Substitutions in a nanobody against a bacterial DNA breaking-rejoining protein

The starting design is a 121-residue nanobody that rests its CDR loops and part of its framework against the target, a bacterial DNA breaking-rejoining protein. Every structure and every verdict on binding here is computed, not measured.

Target sequence: MTRLFLSLVAALLAANTVLADDIRTERVRFHKGASSATVEGRIRGYESVDYLLGAREGQLMNVSMATDNRSNYFNVIAPGKTNEAMFIGSISGNQFEGTLPASGDYKIRVYLMRNAARRDEAAKYRLEMIVN

Starting nanobody: QVQLVETGGGSVQAGDSLTLSCAASERISSFAALGWYRQVPGKEREPVAALYVSSGFTNYADSVEGRFTISRDNAKNTMYLRMSSLKPEDTAVYYCAAASRPYSPGSETYWGQGTQVTVSS

In silico complex, binder last:
């Protein structure tokens, strides 16, 4: 019984630690007949959120973000990419428009730049996503 | 620490062309993206042009599309902004920028110190 209890506590603590350290992932869902969605969120420090948005090759995607922190940006990562973004907000700004190169789940990754993350800054943001 | 140094700014007349250069202290091929921003006094910096290193894709602000071209020379470790058909509203301090790869939380964007461009009517 003692070994099972310690294993359960360790598994719960490890699971909580892993969830706290991972990039949080949230699926974006459009209401039936809608082509847009809006998400409000908050991040702090090194936290980031991947918003998964299913789309098809050739569609036009628009993403914009309003934020209370000048170091808060988003990137757009095409399906199957890990080290490459098709849009980088810190270079191109917090507004993206593009024709999609592939079908699948796009990641809209919201984050804070390294200096702001290191200072444990927070950001509140509103993300608008449109796929036509 | 990455250093970016702009050169090529100056005063010109409307309709003229001007090319800005930005030399980097590290290999520009190792960044995810390269870009140019500009700032008019009293306003926030605004993006002007971006070049995505792996894809070669470029984009531009609507106000400069068709007139400005971003490019790079990996051997010289330098990026460029070719500005043609300049207008008085292009008057600003121009900053080059480079973004680190986005796969790590807390990614970094580096800016240069800026170079003044003044366009007289």

Numbering runs sequentially along each chain and follows no antibody scheme. Binder Ala33, Tyr37, Pro47, Ala99 and Thr109 gather around a short target helix containing Ser90, Ile91 and Ser92. Binder Tyr52 lies along the preceding target strand, Met86 to Ile88, while binder Ser107 and Glu108 meet target Arg114. Each mutant is made from, and compared with, the best design so far, called the baseline.

1. Q: Glu108 in CDR3 packs against target Arg114 and forms a salt bridge with it. What does Glu108 to Tyr do? A: Computed binding goes down sharply, and the mutant has no reliable pose. Tyrosine is bulkier and lacks the negative charge that pairs with arginine, and either difference could be responsible.

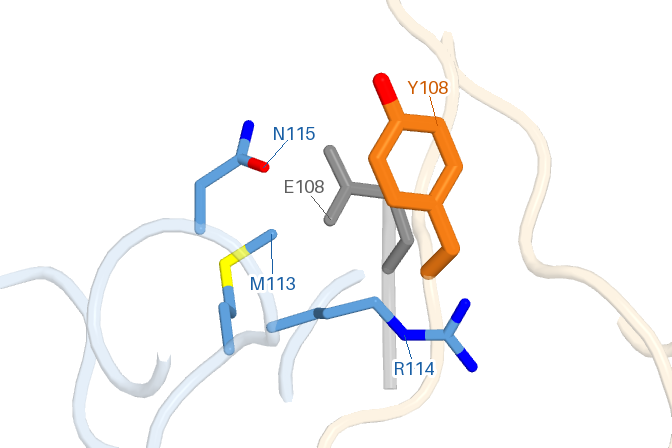
Glu108 to Tyr near target Met113, Arg114 and Asn115, with the old side chain gray, the new one orange and target residues blue. Only one of the repeated predictions is pictured each time, with dashes for its possible hydrogen bonds; some don't hold up in repeat predictions, and the text doesn't count them.

2. Q: Tyr110 in CDR3 makes no lasting contact with the target. How does Tyr110 to His fare? A: It ranks about the same, and the baseline stays. Histidine finds no steady partner either, so this position seems to contribute little.

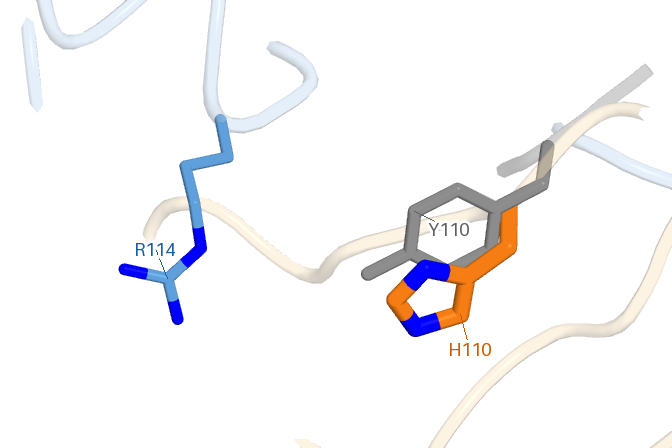
Tyr110 to His, shown with target Arg114.

3. Q: Ala33 in CDR1 packs against target Ile91, and Arg101 in CDR3 grazes target Asn83. What follows from Ala33 to Phe with Arg101 to Gln? A: The mutant comes out far behind in the prediction, with no dependable placement. A phenyl ring may not fit where a methyl group meets the helix, though the lost arginine could also matter.

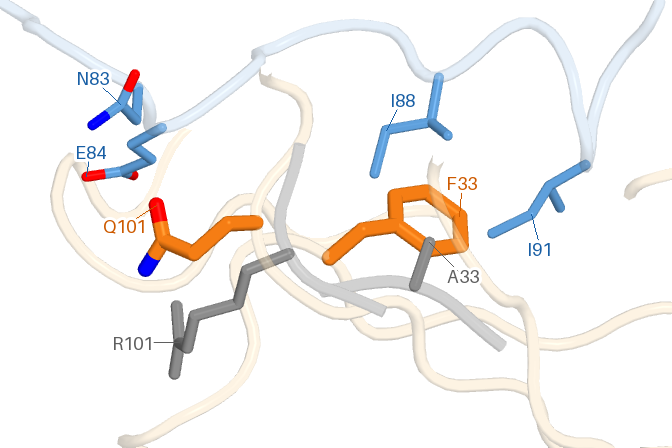
Ala33 to Phe and Arg101 to Gln, with target Asn83, Glu84, Ile88 and Ile91.

4. Q: In CDR3, Pro102 brushes target Asn75, Asn83 and Ala85, while Gly106 brushes target Leu112 and Arg114. What about Pro102 to Ser with Gly106 to Phe? A: The pair is predicted to strengthen binding and becomes the baseline. Phe106 packs against target Tyr111, Ser102 has no steady contact, and binder Tyr37 loses its hydrogen bond to the target Ile91 backbone. The new aromatic contact is a plausible gain, but removing proline may also let the loop settle differently.

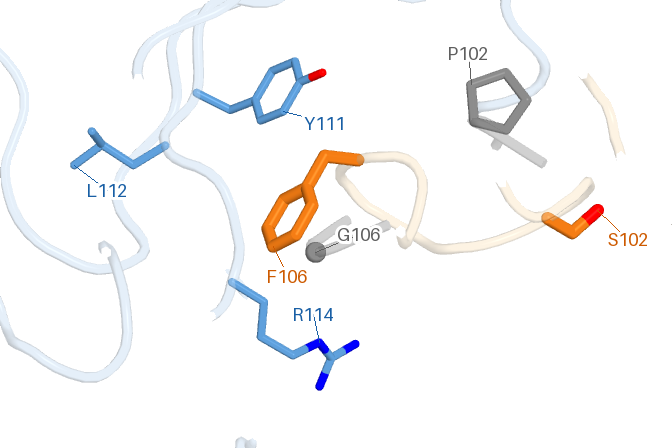
Gly106 to Phe and Pro102 to Ser near target Tyr111, Leu112 and Arg114, with the old binder laid onto the new pose.

5. Q: Leu34 in CDR1 only just reaches target Ile91. Tyr52 in CDR2 packs along target Met86, Phe87 and Ile88, and hydrogen-bonds to Ser92 and the Ile88 backbone. How do Leu34 to Gly and Tyr52 to Asp compare? A: Together they rank far worse and yield no trustworthy pose. Aspartate puts a charge against a greasy strand, and glycine may loosen the nanobody's own core, but the two effects cannot be separated.

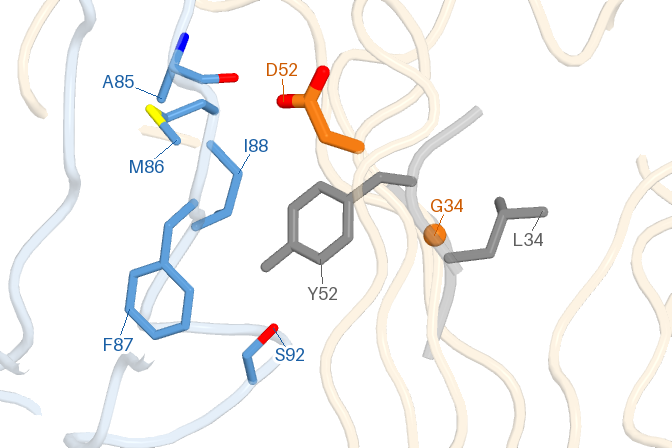
Tyr52 to Asp and Leu34 to Gly, with target Ala85 through Ile88 and Ser92.

6. Q: Ala32 in CDR1 lightly touches target Ile88, as Ala97 in CDR3 does target Ile91. What comes of Ala32 to Arg with Ala97 to Phe? A: They are predicted to diminish binding greatly, and the complex has no convincing arrangement. Both replace a methyl group with a much larger side chain, so crowding at either site is possible.

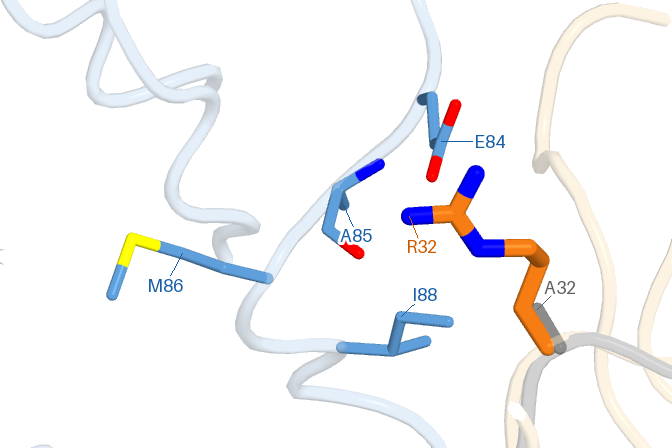
Ala32 to Arg near target Glu84, Ala85, Met86 and Ile88, with the mutant laid onto the earlier design's pose.

7. Q: In CDR3, Ala99 packs against target Ile88 and Ile91, and Glu108 pairs with target Arg114. What happens with Ala99 to Gly and Glu108 to Asp? A: Computed binding goes down. Asp108 keeps the packing and salt bridge, but Gly99 merely skims target Ile91. Binder Ser107 gains a hydrogen bond to target Asn75, while binder Tyr37 stops packing on target Ser90. The missing methyl group between two isoleucines is the likelier cause, though it is not tested alone.

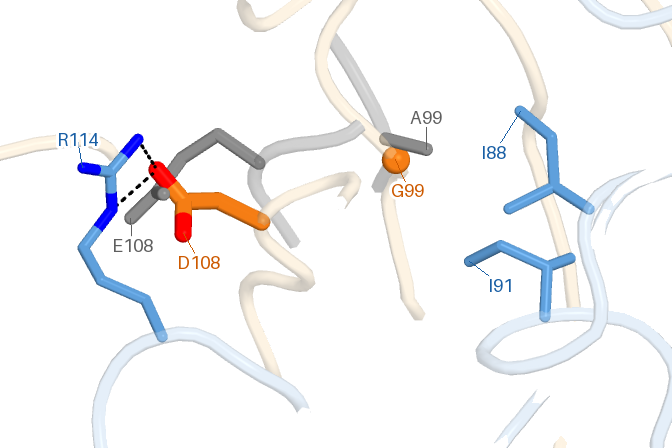
Glu108 to Asp and Ala99 to Gly, with target Ile88, Ile91 and Arg114.

8. Q: Tyr52 both packs along the target's Met86 to Ile88 strand and makes two hydrogen bonds. What is the effect of Tyr52 to Ile? A: This mutant ranks far worse, and no pose emerges with confidence. Hydrophobicity alone appears insufficient: isoleucine has neither the flat ring nor the hydroxyl that lets tyrosine pack and hydrogen-bond at once.

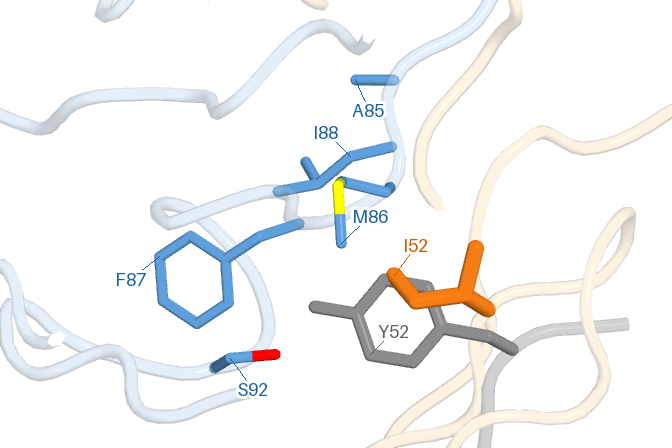
Tyr52 to Ile beside target Ala85 through Ile88 and Ser92.

9. Q: Ala97 sits at the edge of contact with target Ile91, and Glu108 forms the salt bridge to target Arg114. How does Ala97 to Val with Glu108 to Asp fare? A: It comes out ahead in the prediction, and both substitutions enter the baseline. Val97 now packs against target Ile91, and Asp108 preserves the contacts with Arg114. Valine probably fills a small hydrophobic gap, although the shorter acid may share the credit.

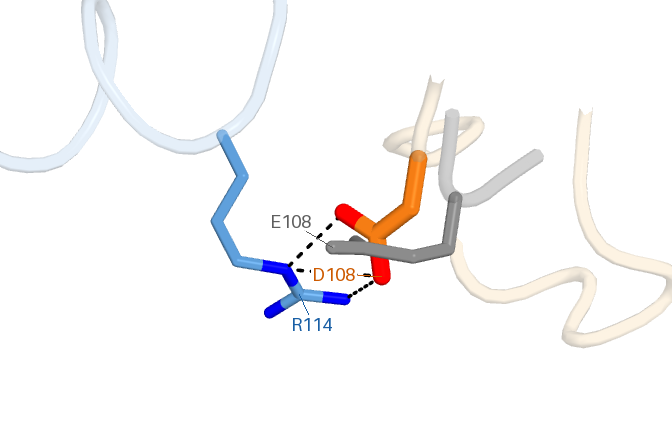
Glu108 to Asp beside target Arg114.

10. Q: Asn59 in CDR2 grazes target Ser92, while Thr109 in CDR3 packs against and hydrogen-bonds to target Ser90. What do Asn59 to Leu and Thr109 to His do? A: They are predicted to weaken binding severely. Yet Leu59 packs against target Phe87, His109 keeps the Ser90 contacts and adds target Ile91 and Met113, and binder Tyr103 gains contacts too. Meanwhile, binder Ala99, Pro105 and Phe106 lose their packing on target Ile88, Ile23 and Tyr111, respectively. The additions may come at the cost of displacing CDR3.

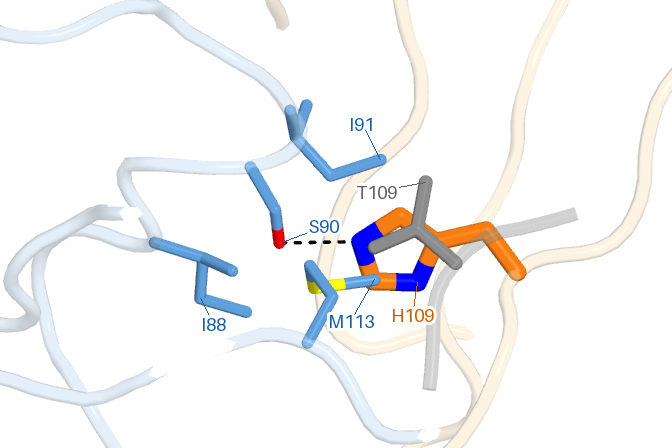
Thr109 to His among target Ile88, Ser90, Ile91 and Met113.

11. Q: In the current baseline, Ser107 in CDR3 hydrogen-bonds to target Asn75. What about Ser107 to Tyr? A: Computed binding goes up, and this mutant becomes the baseline. Tyr107 packs against target Ala85 and Ile88 and hydrogen-bonds to the Ala85 backbone. Binder Ser102 gains a backbone hydrogen bond to target Arg114, and binder Tyr103 packs against target Tyr46 and Tyr111. The ring seems to cover nonpolar surface beyond serine's reach while helping to seat the rest of the loop.

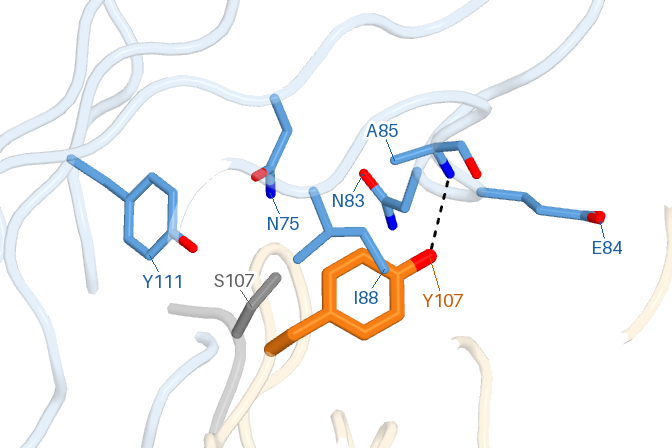
Ser107 to Tyr, with target Asn75, Asn83, Glu84, Ala85, Ile88 and Tyr111.

12. Q: Asp108 forms a salt bridge with target Arg114. How does Asp108 to Trp compare? A: It falls far behind in the prediction and has no reliable pose. As with tyrosine here, a large neutral ring seems a poor replacement for an acid facing arginine.

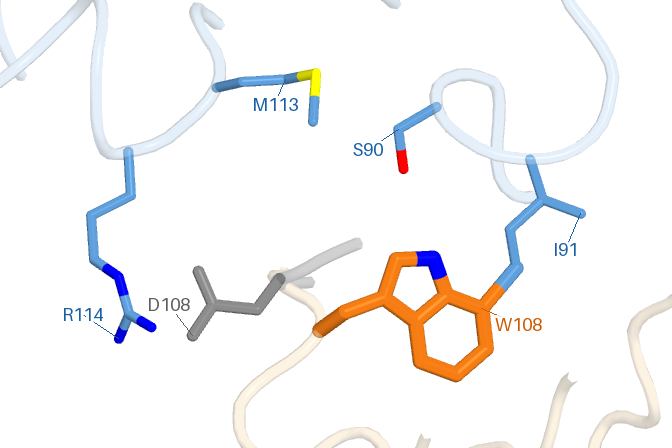
Asp108 to Trp near target Ser90, Ile91, Met113 and Arg114.

13. Q: Pro105 in CDR3 packs against target Ile23 and Asn83, and its backbone hydrogen-bonds to target Arg109. Asp108 pairs with target Arg114. What follows from Pro105 to Trp with Asp108 to Trp? A: The mutant ranks far worse, its placement uncertain. Trp108 alone has a similar effect, so this says little about position 105.

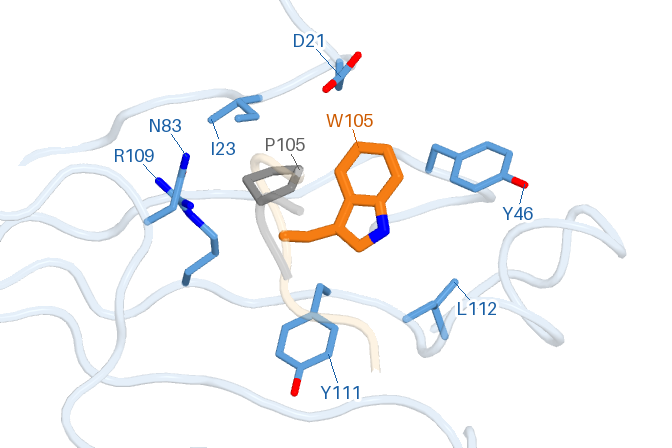
Pro105 to Trp, with nearby target residues including Ile23, Asn83, Arg109 and Tyr111.

14. Q: Phe106 now packs against target Ser48, Arg109 and Tyr111. What does Phe106 to Gly do? A: The reversal is predicted to diminish binding. Gly106 only brushes target Asn75 and Tyr111. Binder Pro105 takes over the ring's three partners but loses its Asn83 packing and Arg109 hydrogen bond, and binder Tyr103 leaves target Tyr111. This single substitution suggests that the ring itself matters and proline only partly replaces it.

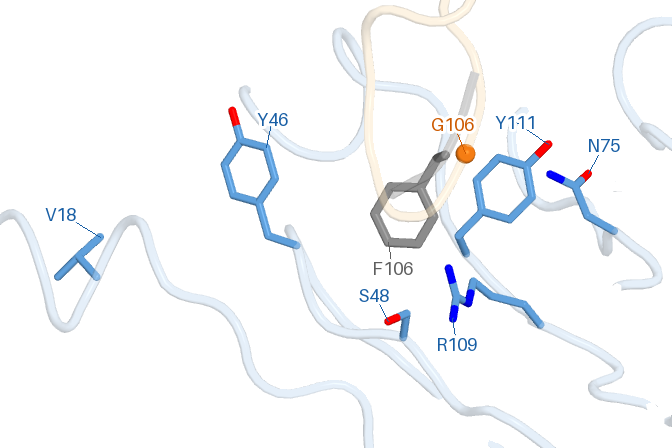
Phe106 to Gly, with nearby target residues including Ser48, Asn75, Arg109 and Tyr111.

15. Q: Tyr107 lies against target Ala85 and Ile88 and hydrogen-bonds to the Ala85 backbone. How does Tyr107 to Gly fare? A: Computed binding goes down. Gly107 makes only glancing contact with target Tyr111, Met113 and Arg114. Despite some new contacts nearby, binder Asn59 and Ser102 lose hydrogen bonds, and binder Tyr103 leaves target Tyr46. Tyr107 thus appears to brace its neighbors as well as making its own contacts.

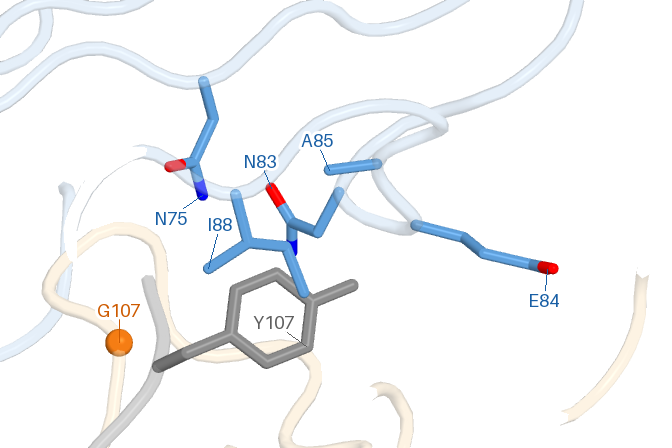
Tyr107 to Gly, with target Asn75, Asn83, Glu84, Ala85 and Ile88.

16. Q: Ser102 hydrogen-bonds through its backbone to target Arg114. What comes of Ser102 to Gly? A: The mutant ranks far worse. Gly102 has no steady contact, and binder Tyr103 loses target Tyr46, Tyr111 and its hydrogen bond to the Leu112 backbone, while binder Phe106 picks up target Tyr46 and Arg114. Glycine could make the same backbone bond, so its flexibility may be letting the loop rearrange.

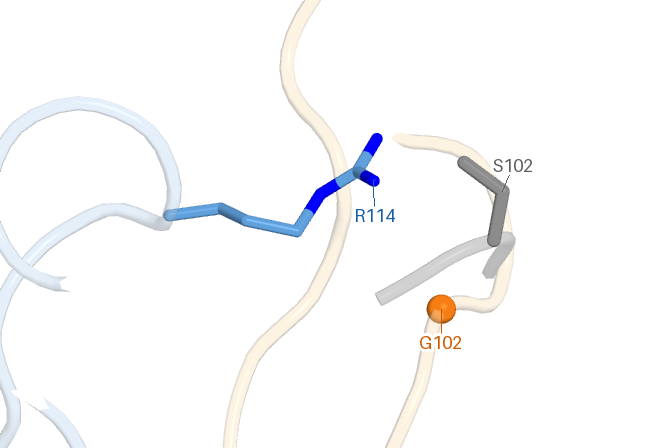
Ser102 to Gly beside target Arg114.

17. Q: Gly35 in CDR1 is just within reach of target Ile91. What is the effect of Gly35 to Asp? A: It is predicted to weaken binding greatly. Asp35 presses against target Ile91 and the pose shifts. New contacts form elsewhere, but binder Ala33 loses target Ile91 and binder Tyr37 loses target Ser90. A charged group probably sits badly in this tight, hydrophobic spot.

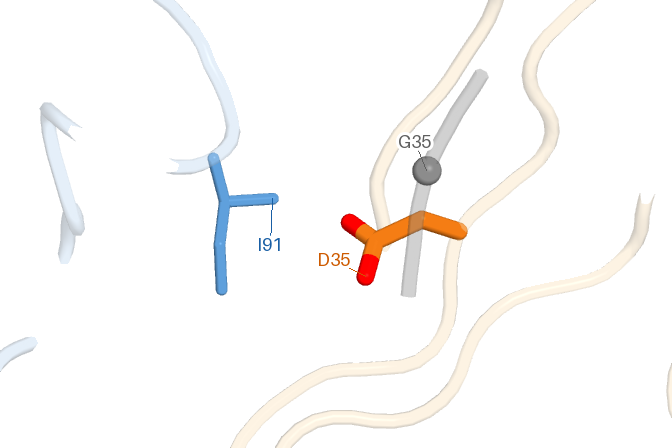
Gly35 to Asp beside target Ile91.

18. Q: Tyr103 in CDR3 packs against target Tyr46, Tyr111, Met113 and Arg114 and hydrogen-bonds to the Leu112 backbone. Tyr107 rests on target Ala85 and Ile88. What about Tyr103 to Trp with Tyr107 to Ser? A: The pair comes out behind in the prediction. Trp103 makes only a backbone hydrogen bond to target Asn83, Ser107 returns to target Asn75, and binder Ser102 and Pro105 lose their backbone hydrogen bonds. Serine at 107 already ranks below tyrosine, so tryptophan's share of the loss is unclear.

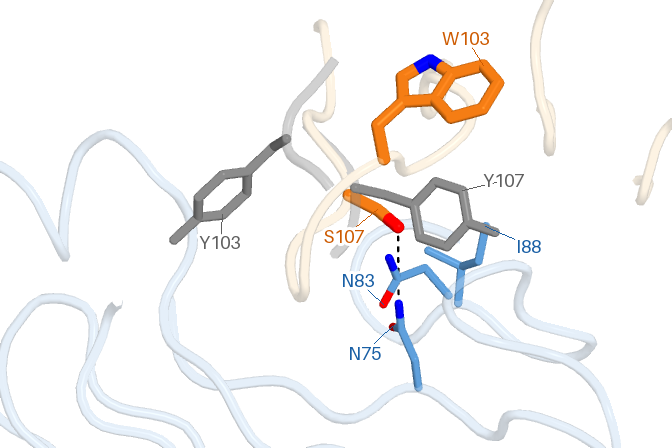
Tyr103 to Trp and Tyr107 to Ser near target Asn75, Asn83 and Ile88, with the old binder laid onto the new pose.

The best design overall is mutant 11, which carries Ala97 to Val, Pro102 to Ser, Gly106 to Phe, Ser107 to Tyr and Glu108 to Asp. It ranks far better than the start, and its interface is predicted with confidence.

Final nanobody: QVQLVETGGGSVQAGDSLTLSCAASERISSFAALGWYRQVPGKEREPVAALYVSSGFTNYADSVEGRFTISRDNAKNTMYLRMSSLKPEDTAVYYCVAASRSYSPFYDTYWGQGTQVTVSS

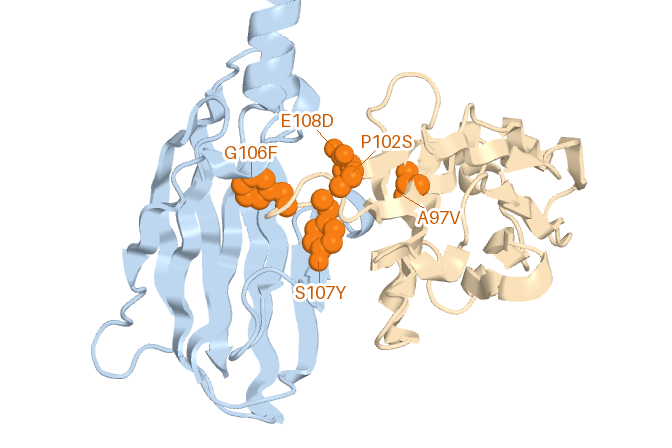
The final complex, with the target pale blue, the binder pale orange and side chains that differ from the start as orange spheres.

The predictions favor a close, mostly nonpolar fit around target Ile88 and Ile91: binder Ala33, Gly35, Val97 and Ala99, with Tyr37 and Thr109 hydrogen-bonding to target Ser90. They favor tyrosine at binder positions 52 and 107, where a ring can pack while hydrogen-bonding to the target backbone. Around target Tyr111, they favor binder Tyr103 and Phe106, with Ser102 apparently holding the loop in shape. Target Arg114 is best met by an acid at binder position 108, and the final model also pairs binder Glu44 with target Arg70.

The substitutions to avoid are aromatic rings at 108, isoleucine at 52, aspartate at 35, and glycine at 102, 106 or 107. Large side chains at 32, 33, 97 or 109, and glycine at 99, are also suspect, though each is seen only alongside another substitution.